Shaping a nanobody against an HTH Mu-type domain-containing protein

A tryptophan on a helix marks the binding site on this target, an HTH Mu-type domain-containing protein from Burkholderiales. Leucines and glutamates accompany it, and nearby runs a strand bearing two acidic side chains. All structures and binding effects described here are computed and would need confirming by experiment.

Target sequence: MPQETRRALARKYKETVRPAGVFAVRNTLSGRLYVAGSLDVEGAMNRARFELGLGSHRNKALVRDWAAHGAANFSFEVIDRVKERDDPAFDRAAELEKLLVLWREELQCHGDRGYDAP

Starting nanobody: EVQLLESGGGEVQPGGSLRLSCAASGFTLSSYPMSWYRQAPGKQREWVSYILTSGYTNYAESVKGRFTISRDNAKNTLYLQMSSLRAEDTAVYYCAKLDSSGLSVESPSSMDVWGQGTLVTVKP

Structure prediction before any mutation:
């Protein structure tokens, strides 16, 4: 494919796919963080909120604090998004994994212990 | 007292280059994620680039390949090297420090310290 055609297709792809990214659930009383990544970051945050409300989320420390403190004391925030590229070799899932590792390290350097250990 | 001071803005022809500086005082610049933002007249402040404490960098699509963020830890200074400037790059450029409790490098509300800004004008 010509490079200009590939750039046009990549731009259209980015415009139609849901953003991949890294999000955090923050305990606003303790500052404690749960950090996770998804190829659909908005959907994953919605799913996490739903699961925490039911007590079914896999992170049991987060479930315990959610039950003890109530949903109003937690915030959800997209930390970063995968910056989509028109390069055919671009692997959005691999970039997501890199971002997740980087952000878990970055936030531990700036904050208290988090929820992100199983 | 924590402060950020931008400099290096000015008028430039299309295709030209500028290097912006952001001198930090009152904190160690390399201990926090740092960002550049810009705001054109009548527009929302938009994210341009970030650098993490690890040295990892990223860029908004509109500037990727033309702008380079860097820092000099010995001078406690953040830089934005801008090249191939275009009329749409005209804006006030701000450097910002991510708050220790802040979570999003692309959200202005996560920044706790802002510089006063430096104006970049790319002539038509």
């Amino acid at each position: 494919m010509p490079q200009e055609t590939r750039r046009a297709l990549a731009r259209k792809y980015k415009e139609t796919v849901r953003p991949a990214g890294v999000f955090a659930v923050r305990n606003t009383l303790s500052g404690r963080l749960y950090v996770a990544g998804s190829l659909d970051v908005e959907g994953a945050m919605n799913r996490a909120r739903f699961e925490l409300g039911l007590g079914s989320h896999r992170n049991k420390a987060l479930v315990r604090d959610w039950a003890a403190h109530g949903a109003a004391n937690f915030s959800f925030e997209v930390i970063d998004r995968v910056k989509e590229r028109d390069d055919p070799a671009f692997d959005r899932a691999a970039e997501l994994e890199k971002l997740l590792v980087l952000w878990r390290e970055e936030l531990q350097c700036h904050g208290d212990r988090g929820y992100d250990a199983p | 007292e924590v402060q950020l001071l931008e400099s290096g803005g000015g008028e430039v022809q299309p295709g030209g280059s500028l290097r912006l500086s952001c001198a930090a005082s009152g904190f160690t610049l390399s201990s926090y994620p740092m960002s550049w933002y810009r705001q054109a007249p009548g527009k929302q402040r938009e994210w341009v680039s970030y650098i993490l404490t690890s040295g990892y960098t990223n860029y908004a699509e509109s500037v990727k390949g033309r702008f380079t963020i860097s820092r000099d830890n010995a001078k406690n200074t953040l830089y934005l090297q801008m090249s191939s400037l275009r009329a749409e790059d005209t804006a006030v450029y701000y450097c910002a420090k991510l708050d220790s409790s802040g979570l999003s490098v692309e959200s202005p509300s996560s920044m706790d310290v802002w510089g006063q800004g430096t104006l970049v004008t790319v002539k038509p």

Residues are numbered sequentially along each chain, not by an antibody scheme. Each round makes one or two swaps in the parent, the best binder so far.

The first round makes S100P and V105I in the binder's CDR3 loop. S100 has no lasting target contact, while V105 rests on target W103. This binder is predicted to bind more strongly than the parent, and both swaps are kept. I105 still meets W103, adds packing against target D80 and forms a backbone-to-backbone hydrogen bond with target I79. The larger side chain probably fits better between helix and strand, although P100, which makes no steady contact, could help by stiffening the loop.

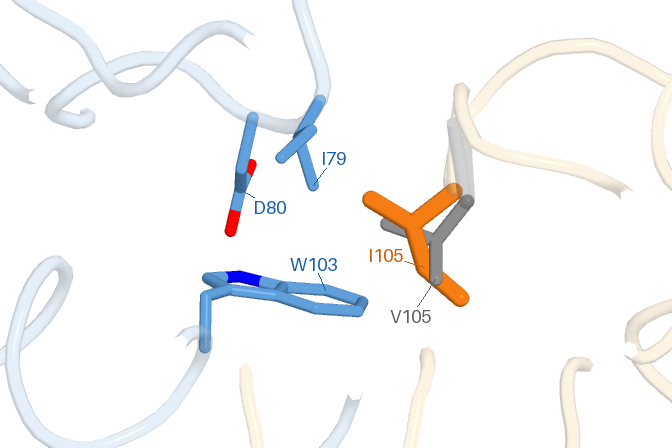
V105I beside target I79, D80 and W103, with the old side chain gray, the new one orange and target residues blue. Each close-up shows one of several predicted models, with close polar atoms joined by dashes; some don't hold up in repeat predictions, and the text doesn't count them.

Next come P33V in CDR1 and N58S in CDR2. P33 lies against target E106, and N58 grazes target K83. The pair increases predicted affinity and is carried forward. The new residues make the same contacts as the old, leaving the gain unexplained.

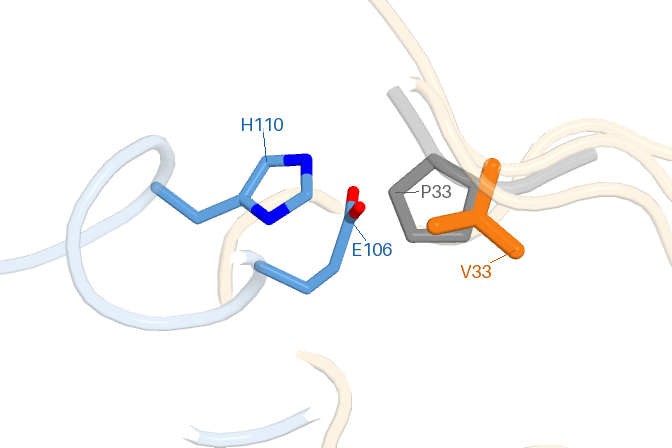
P33V with target E106 and H110.

S54R in CDR2 is paired with S110G in CDR3. S54 lightly touches target L102 and E106, and S110 brushes target E77. Modelled binding deteriorates sharply, so the parent stays. R54 forms a salt bridge with target E105, while G110 has no stable contact. The bridge may be outweighed by the cost of fitting arginine or of loosening CDR3 with glycine.

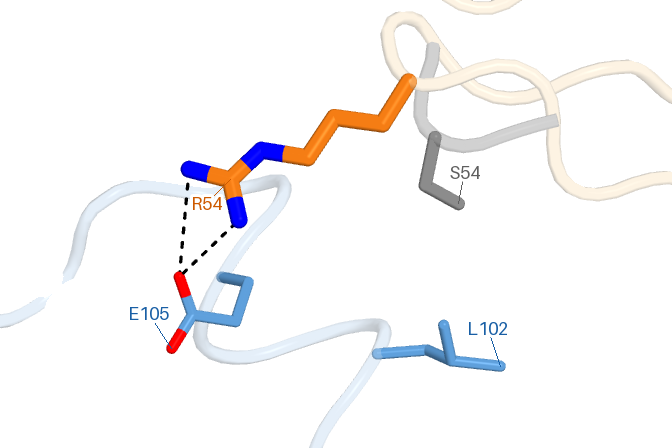
S54R with target L102 and E105.

P100H and S104K both alter CDR3. P100 has no steady partner, whereas S104 sits against target E77 and hydrogen-bonds to the backbone of target V78. This binder is expected to bind far more weakly and is dropped. H100 gains no contact, and K104 only skims target E77, V78 and I79. Lysine may be too long to sit close to the strand, though losing the proline could also matter.

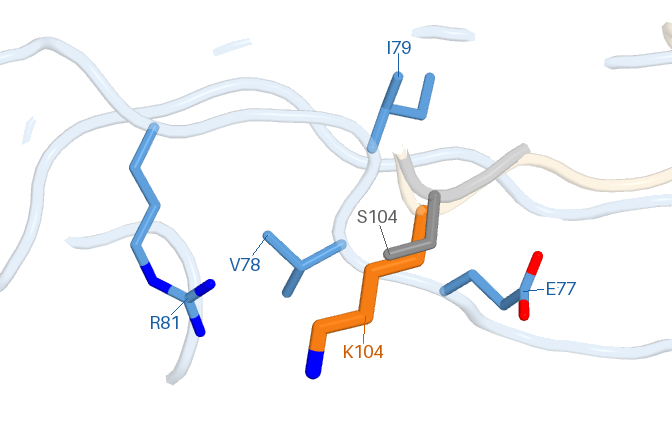
S104K with target E77, V78, I79 and R81.

L98K changes a CDR3 residue that just reaches target W103. The swap increases computed affinity and joins the parent. Binder K98 now packs against the tryptophan, plausibly because a long, positively charged side chain suits an electron-rich aromatic ring. Elsewhere, binder L52 gains target L102, binder L103 gains target A24, and binder S104 trades packing for a hydrogen bond with target E77.

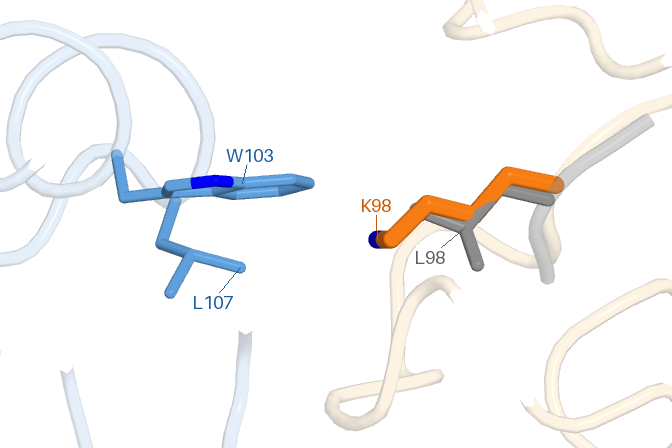
L98K with target W103 and L107.

K98V and I105N replace two CDR3 residues lying on target W103, the second also engaging target I79 and D80. Predicted binding deteriorates greatly, and the parent stands. The binder cannot be placed reliably, so its new contacts are unknown. Shortening one side chain and making the other polar probably removes much of the cover over the tryptophan.

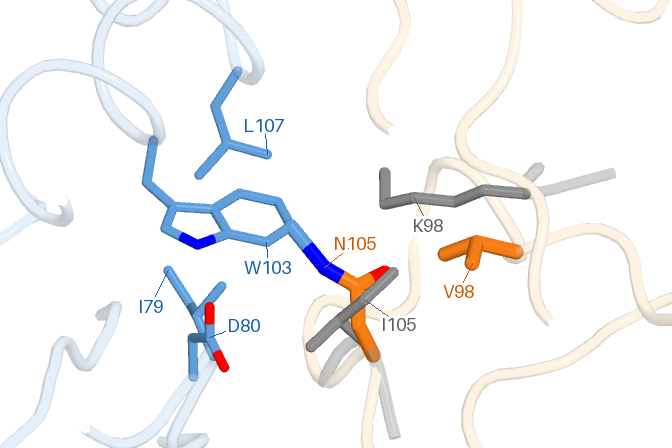
I105N and K98V with target I79, D80, W103 and L107.

In CDR2, L52F accompanies S54G. L52 nestles against target L102, W103 and E106, and the S54 backbone hydrogen-bonds to that glutamate. The variant is predicted to bind more weakly and is set aside. F52 keeps the same neighbours, but G54 and binder T53 both lose their hold on target E106. Either the bulkier ring or the flexible glycine could be shifting the loop.

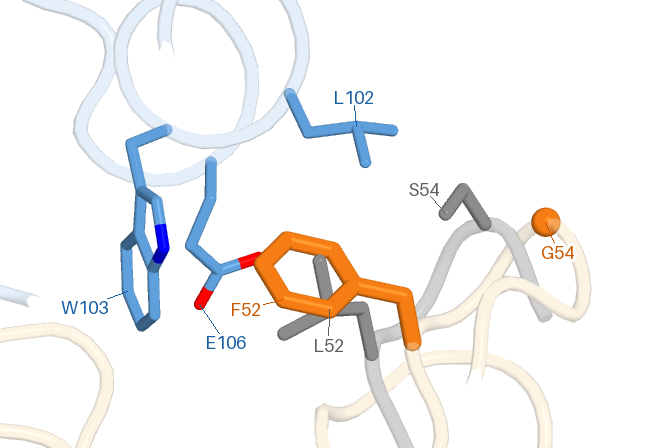
L52F and S54G with target L102, W103 and E106.

T53S in CDR2 is combined with S104G in CDR3. T53 packs against target E106 and hydrogen-bonds to it through backbone and side chain, while S104 bonds to target E77 and V78. The swaps leave predicted affinity about the same and are not adopted. S53 retains both bonds without the packing, and G104 bonds to E77 through its backbone but loses V78. Small residues seem able to preserve enough of these polar contacts.

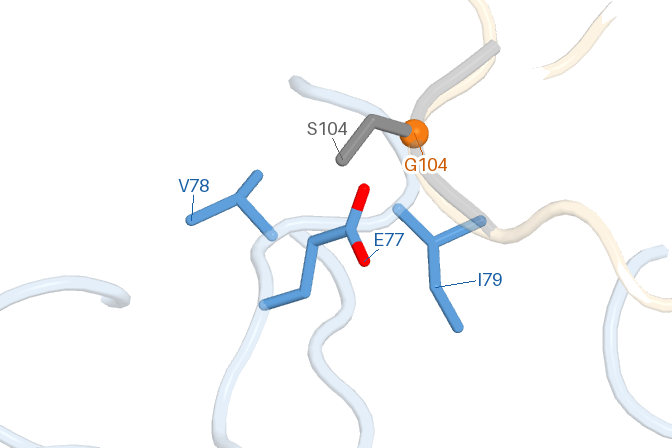
S104G with target E77, V78 and I79.

Another round makes T53H and, in CDR3, E106Q. T53 holds target E106, while the binder's own E106 forms a salt bridge with target K83 close to the like charge of target D80. Computed binding deteriorates, and neither swap is kept. H53 preserves the threonine's contacts, but Q106 only brushes D80 and K83. The lost bridge is a likely cause, although a cost from histidine cannot be excluded.

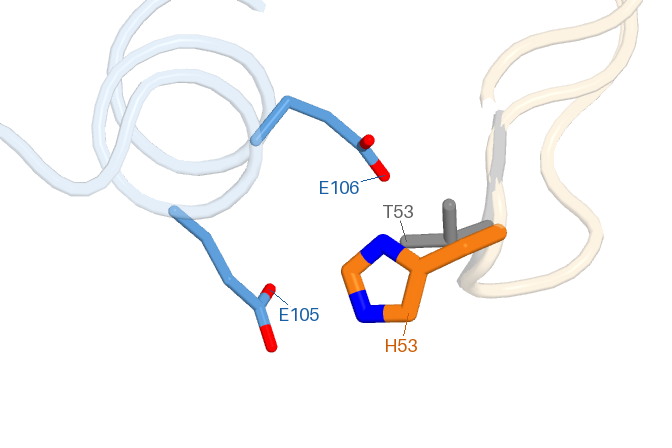
T53H with target E105 and E106.

I105M alone replaces the isoleucine that bonds to target I79 and leans on target D80 and W103. This binder is expected to bind more weakly, so isoleucine stays. M105 keeps the backbone bond and the tryptophan but loses D80, and binder S104 loses its bond to target E77. A branched side chain appears to fit better, even though binder E106 gains a salt bridge with target R81 in this variant.

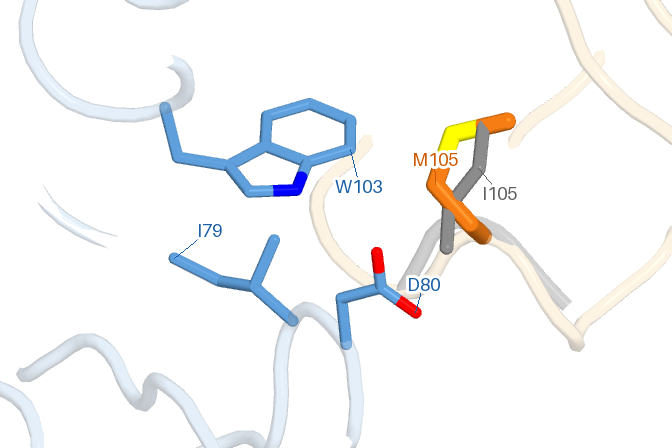
I105M with target I79, D80 and W103.

T53S is now paired with G102S in CDR3. T53 grips target E106, and G102 grazes target L107. The change makes little difference to modelled affinity, and the parent is retained. S53 again keeps the hydrogen bonds, while S102 only skims target R26 and L107, apparently adding little.

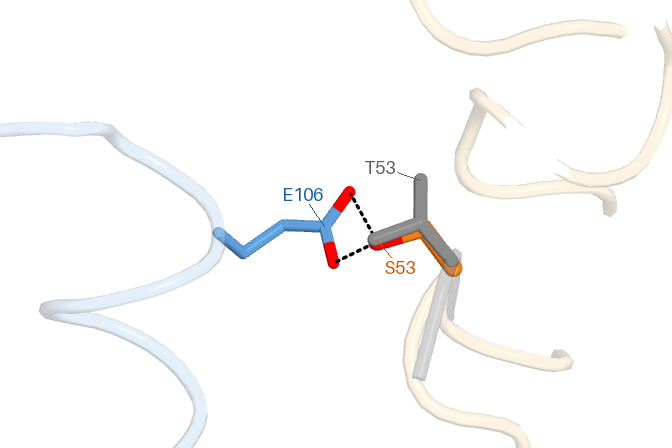
T53S with target E106.

T53S is also tried with S101A in CDR3, changing residues that bond to target E106 and R26 respectively. Predicted binding remains comparable, and the parent is unchanged. The hydrogen bonds survive at both positions. Residue 101 of the binder reaches R26 through its backbone, which probably explains why its hydroxyl is dispensable.

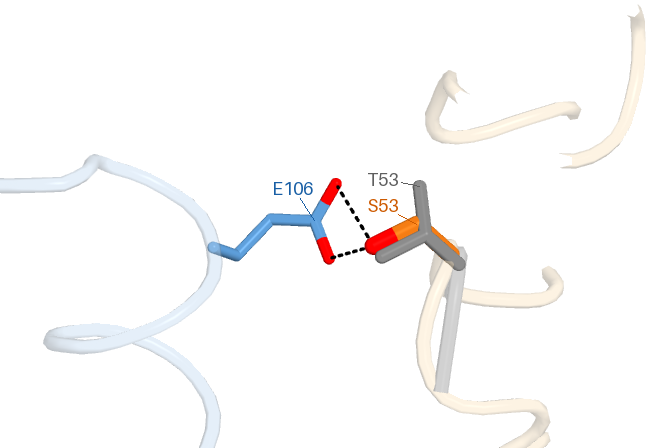
T53S beside target E106.

L52R replaces the CDR2 leucine lying against target L102, W103 and E106. This binder is predicted to bind far more weakly and is discarded. No dependable arrangement of the complex emerges. Despite the nearby glutamate, this largely nonpolar patch probably cannot accommodate a long, charged side chain from this position.

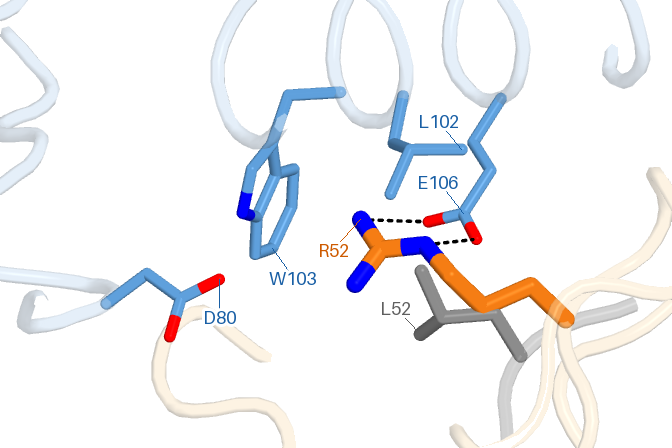
L52R with target D80, L102, W103 and E106.

T53N and Y56I both fall in CDR2. T53 bonds to target E106, while Y56 hydrogen-bonds to target E95 and lies along target K98, L99 and L102. The pair greatly decreases computed affinity and is not kept. The binder's placement is too uncertain to assign contacts. Isoleucine lacks both tyrosine's broad ring and its hydroxyl, a plausible cause, but asparagine may contribute.

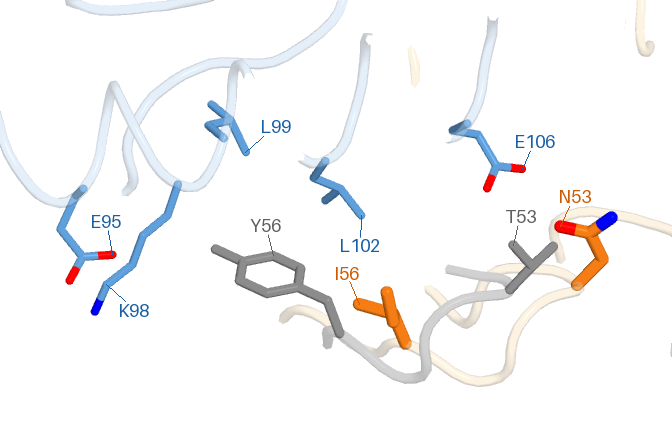
Y56I and T53N with target E95, K98, L99, L102 and E106.

Y59K in CDR2 comes with L103Y in CDR3. Y59 brushes target K83, whereas L103 sits among target A24, R26, L33, E77 and L107. Modelled binding deteriorates steeply, so the parent remains. K59 still only brushes K83. Y103 gains a hydrogen bond to R26 but loses A24, and binder S101 and S104 lose their bonds to R26 and E77. Tyrosine may be too large for this pocket, though its effect is not isolated.

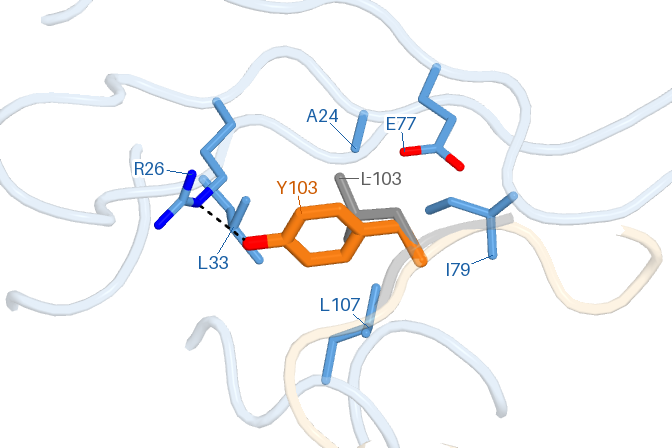
L103Y with target A24, R26, L33, E77, I79 and L107.

L103N and S104W replace the same pocket leucine and the serine bonded to target E77 and V78. The variant is expected to bind far more weakly and is dropped. N103 hydrogen-bonds to target R26 and E77 but gives up target A24, L33 and L107. W104 spreads along target E77 through R81 without the serine's bonds. The new contacts seemingly cannot repay the lost nonpolar packing and close fit to the strand.

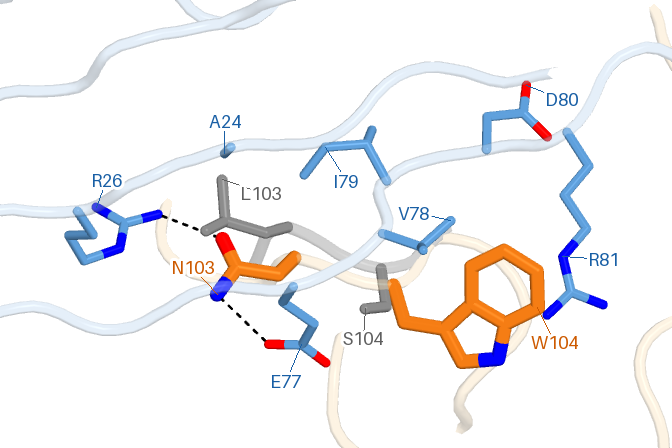
L103N and S104W with target A24, R26 and E77 through R81.

L52F is combined with S101Y. L52 touches target L102, W103 and E106, and the S101 backbone bonds to target R26. The swaps decrease predicted affinity and are not adopted. F52 loses target E106, and Y101 leaves R26 to graze target R113. Binder T53 again loses its backbone bond and packing with target E106, suggesting that phenylalanine disturbs CDR2 in both variants that carry it.

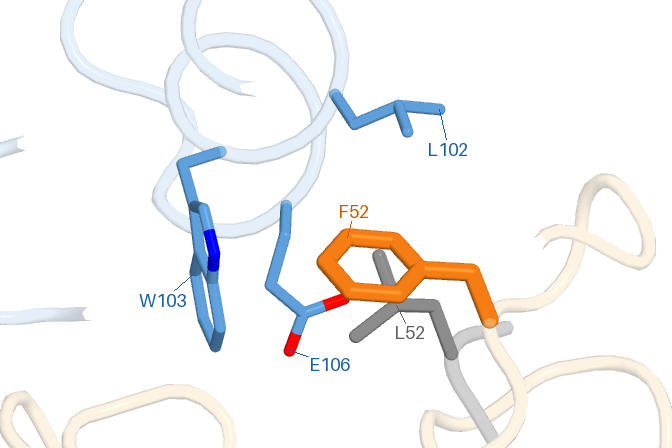
L52F with target L102, W103 and E106.

The best design overall carries P33V, N58S, L98K, S100P and V105I. It is predicted to bind far more strongly than the start, and its interface is modelled with confidence.

Final nanobody: EVQLLESGGGEVQPGGSLRLSCAASGFTLSSYVMSWYRQAPGKQREWVSYILTSGYTSYAESVKGRFTISRDNAKNTLYLQMSSLRAEDTAVYYCAKKDPSGLSIESPSSMDVWGQGTLVTVKP

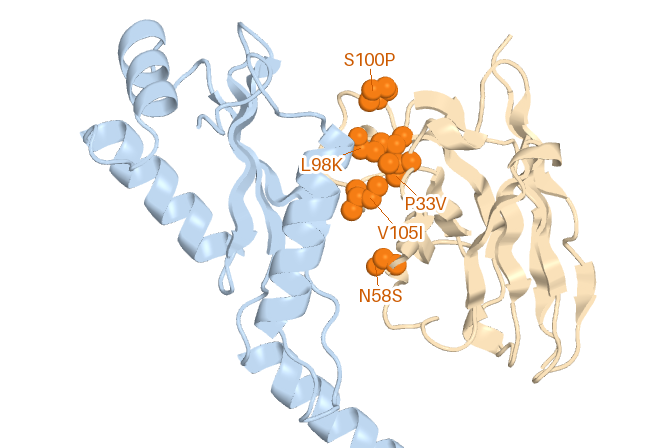
The final complex, with the target pale blue, the binder pale orange and side chains that differ from the start as orange spheres.

The predictions favor a binder that surrounds target W103 with leucine at 52, lysine at 98 and isoleucine at 105, whose backbone also pairs with the target strand. They favor keeping binder L103 in the pocket by target A24 and L33, binder Y56 along the helix, and binder E106 opposite target K83, although these preferences rest on paired swaps. Binder V33, S58 and P100 also belong to the favored combination, with their separate contributions unknown.

At the polar contacts, the predictions favor small binder residues: threonine or serine at 53 for target E106, serine or alanine at 101 for target R26, and serine or glycine at 104 for target E77. They argue against extra bulk at 52, 103 and 104, arginine at 52, and polar replacements at 103 or 105. A new hydrogen bond or salt bridge is not expected to help if the surrounding fit is lost in making it.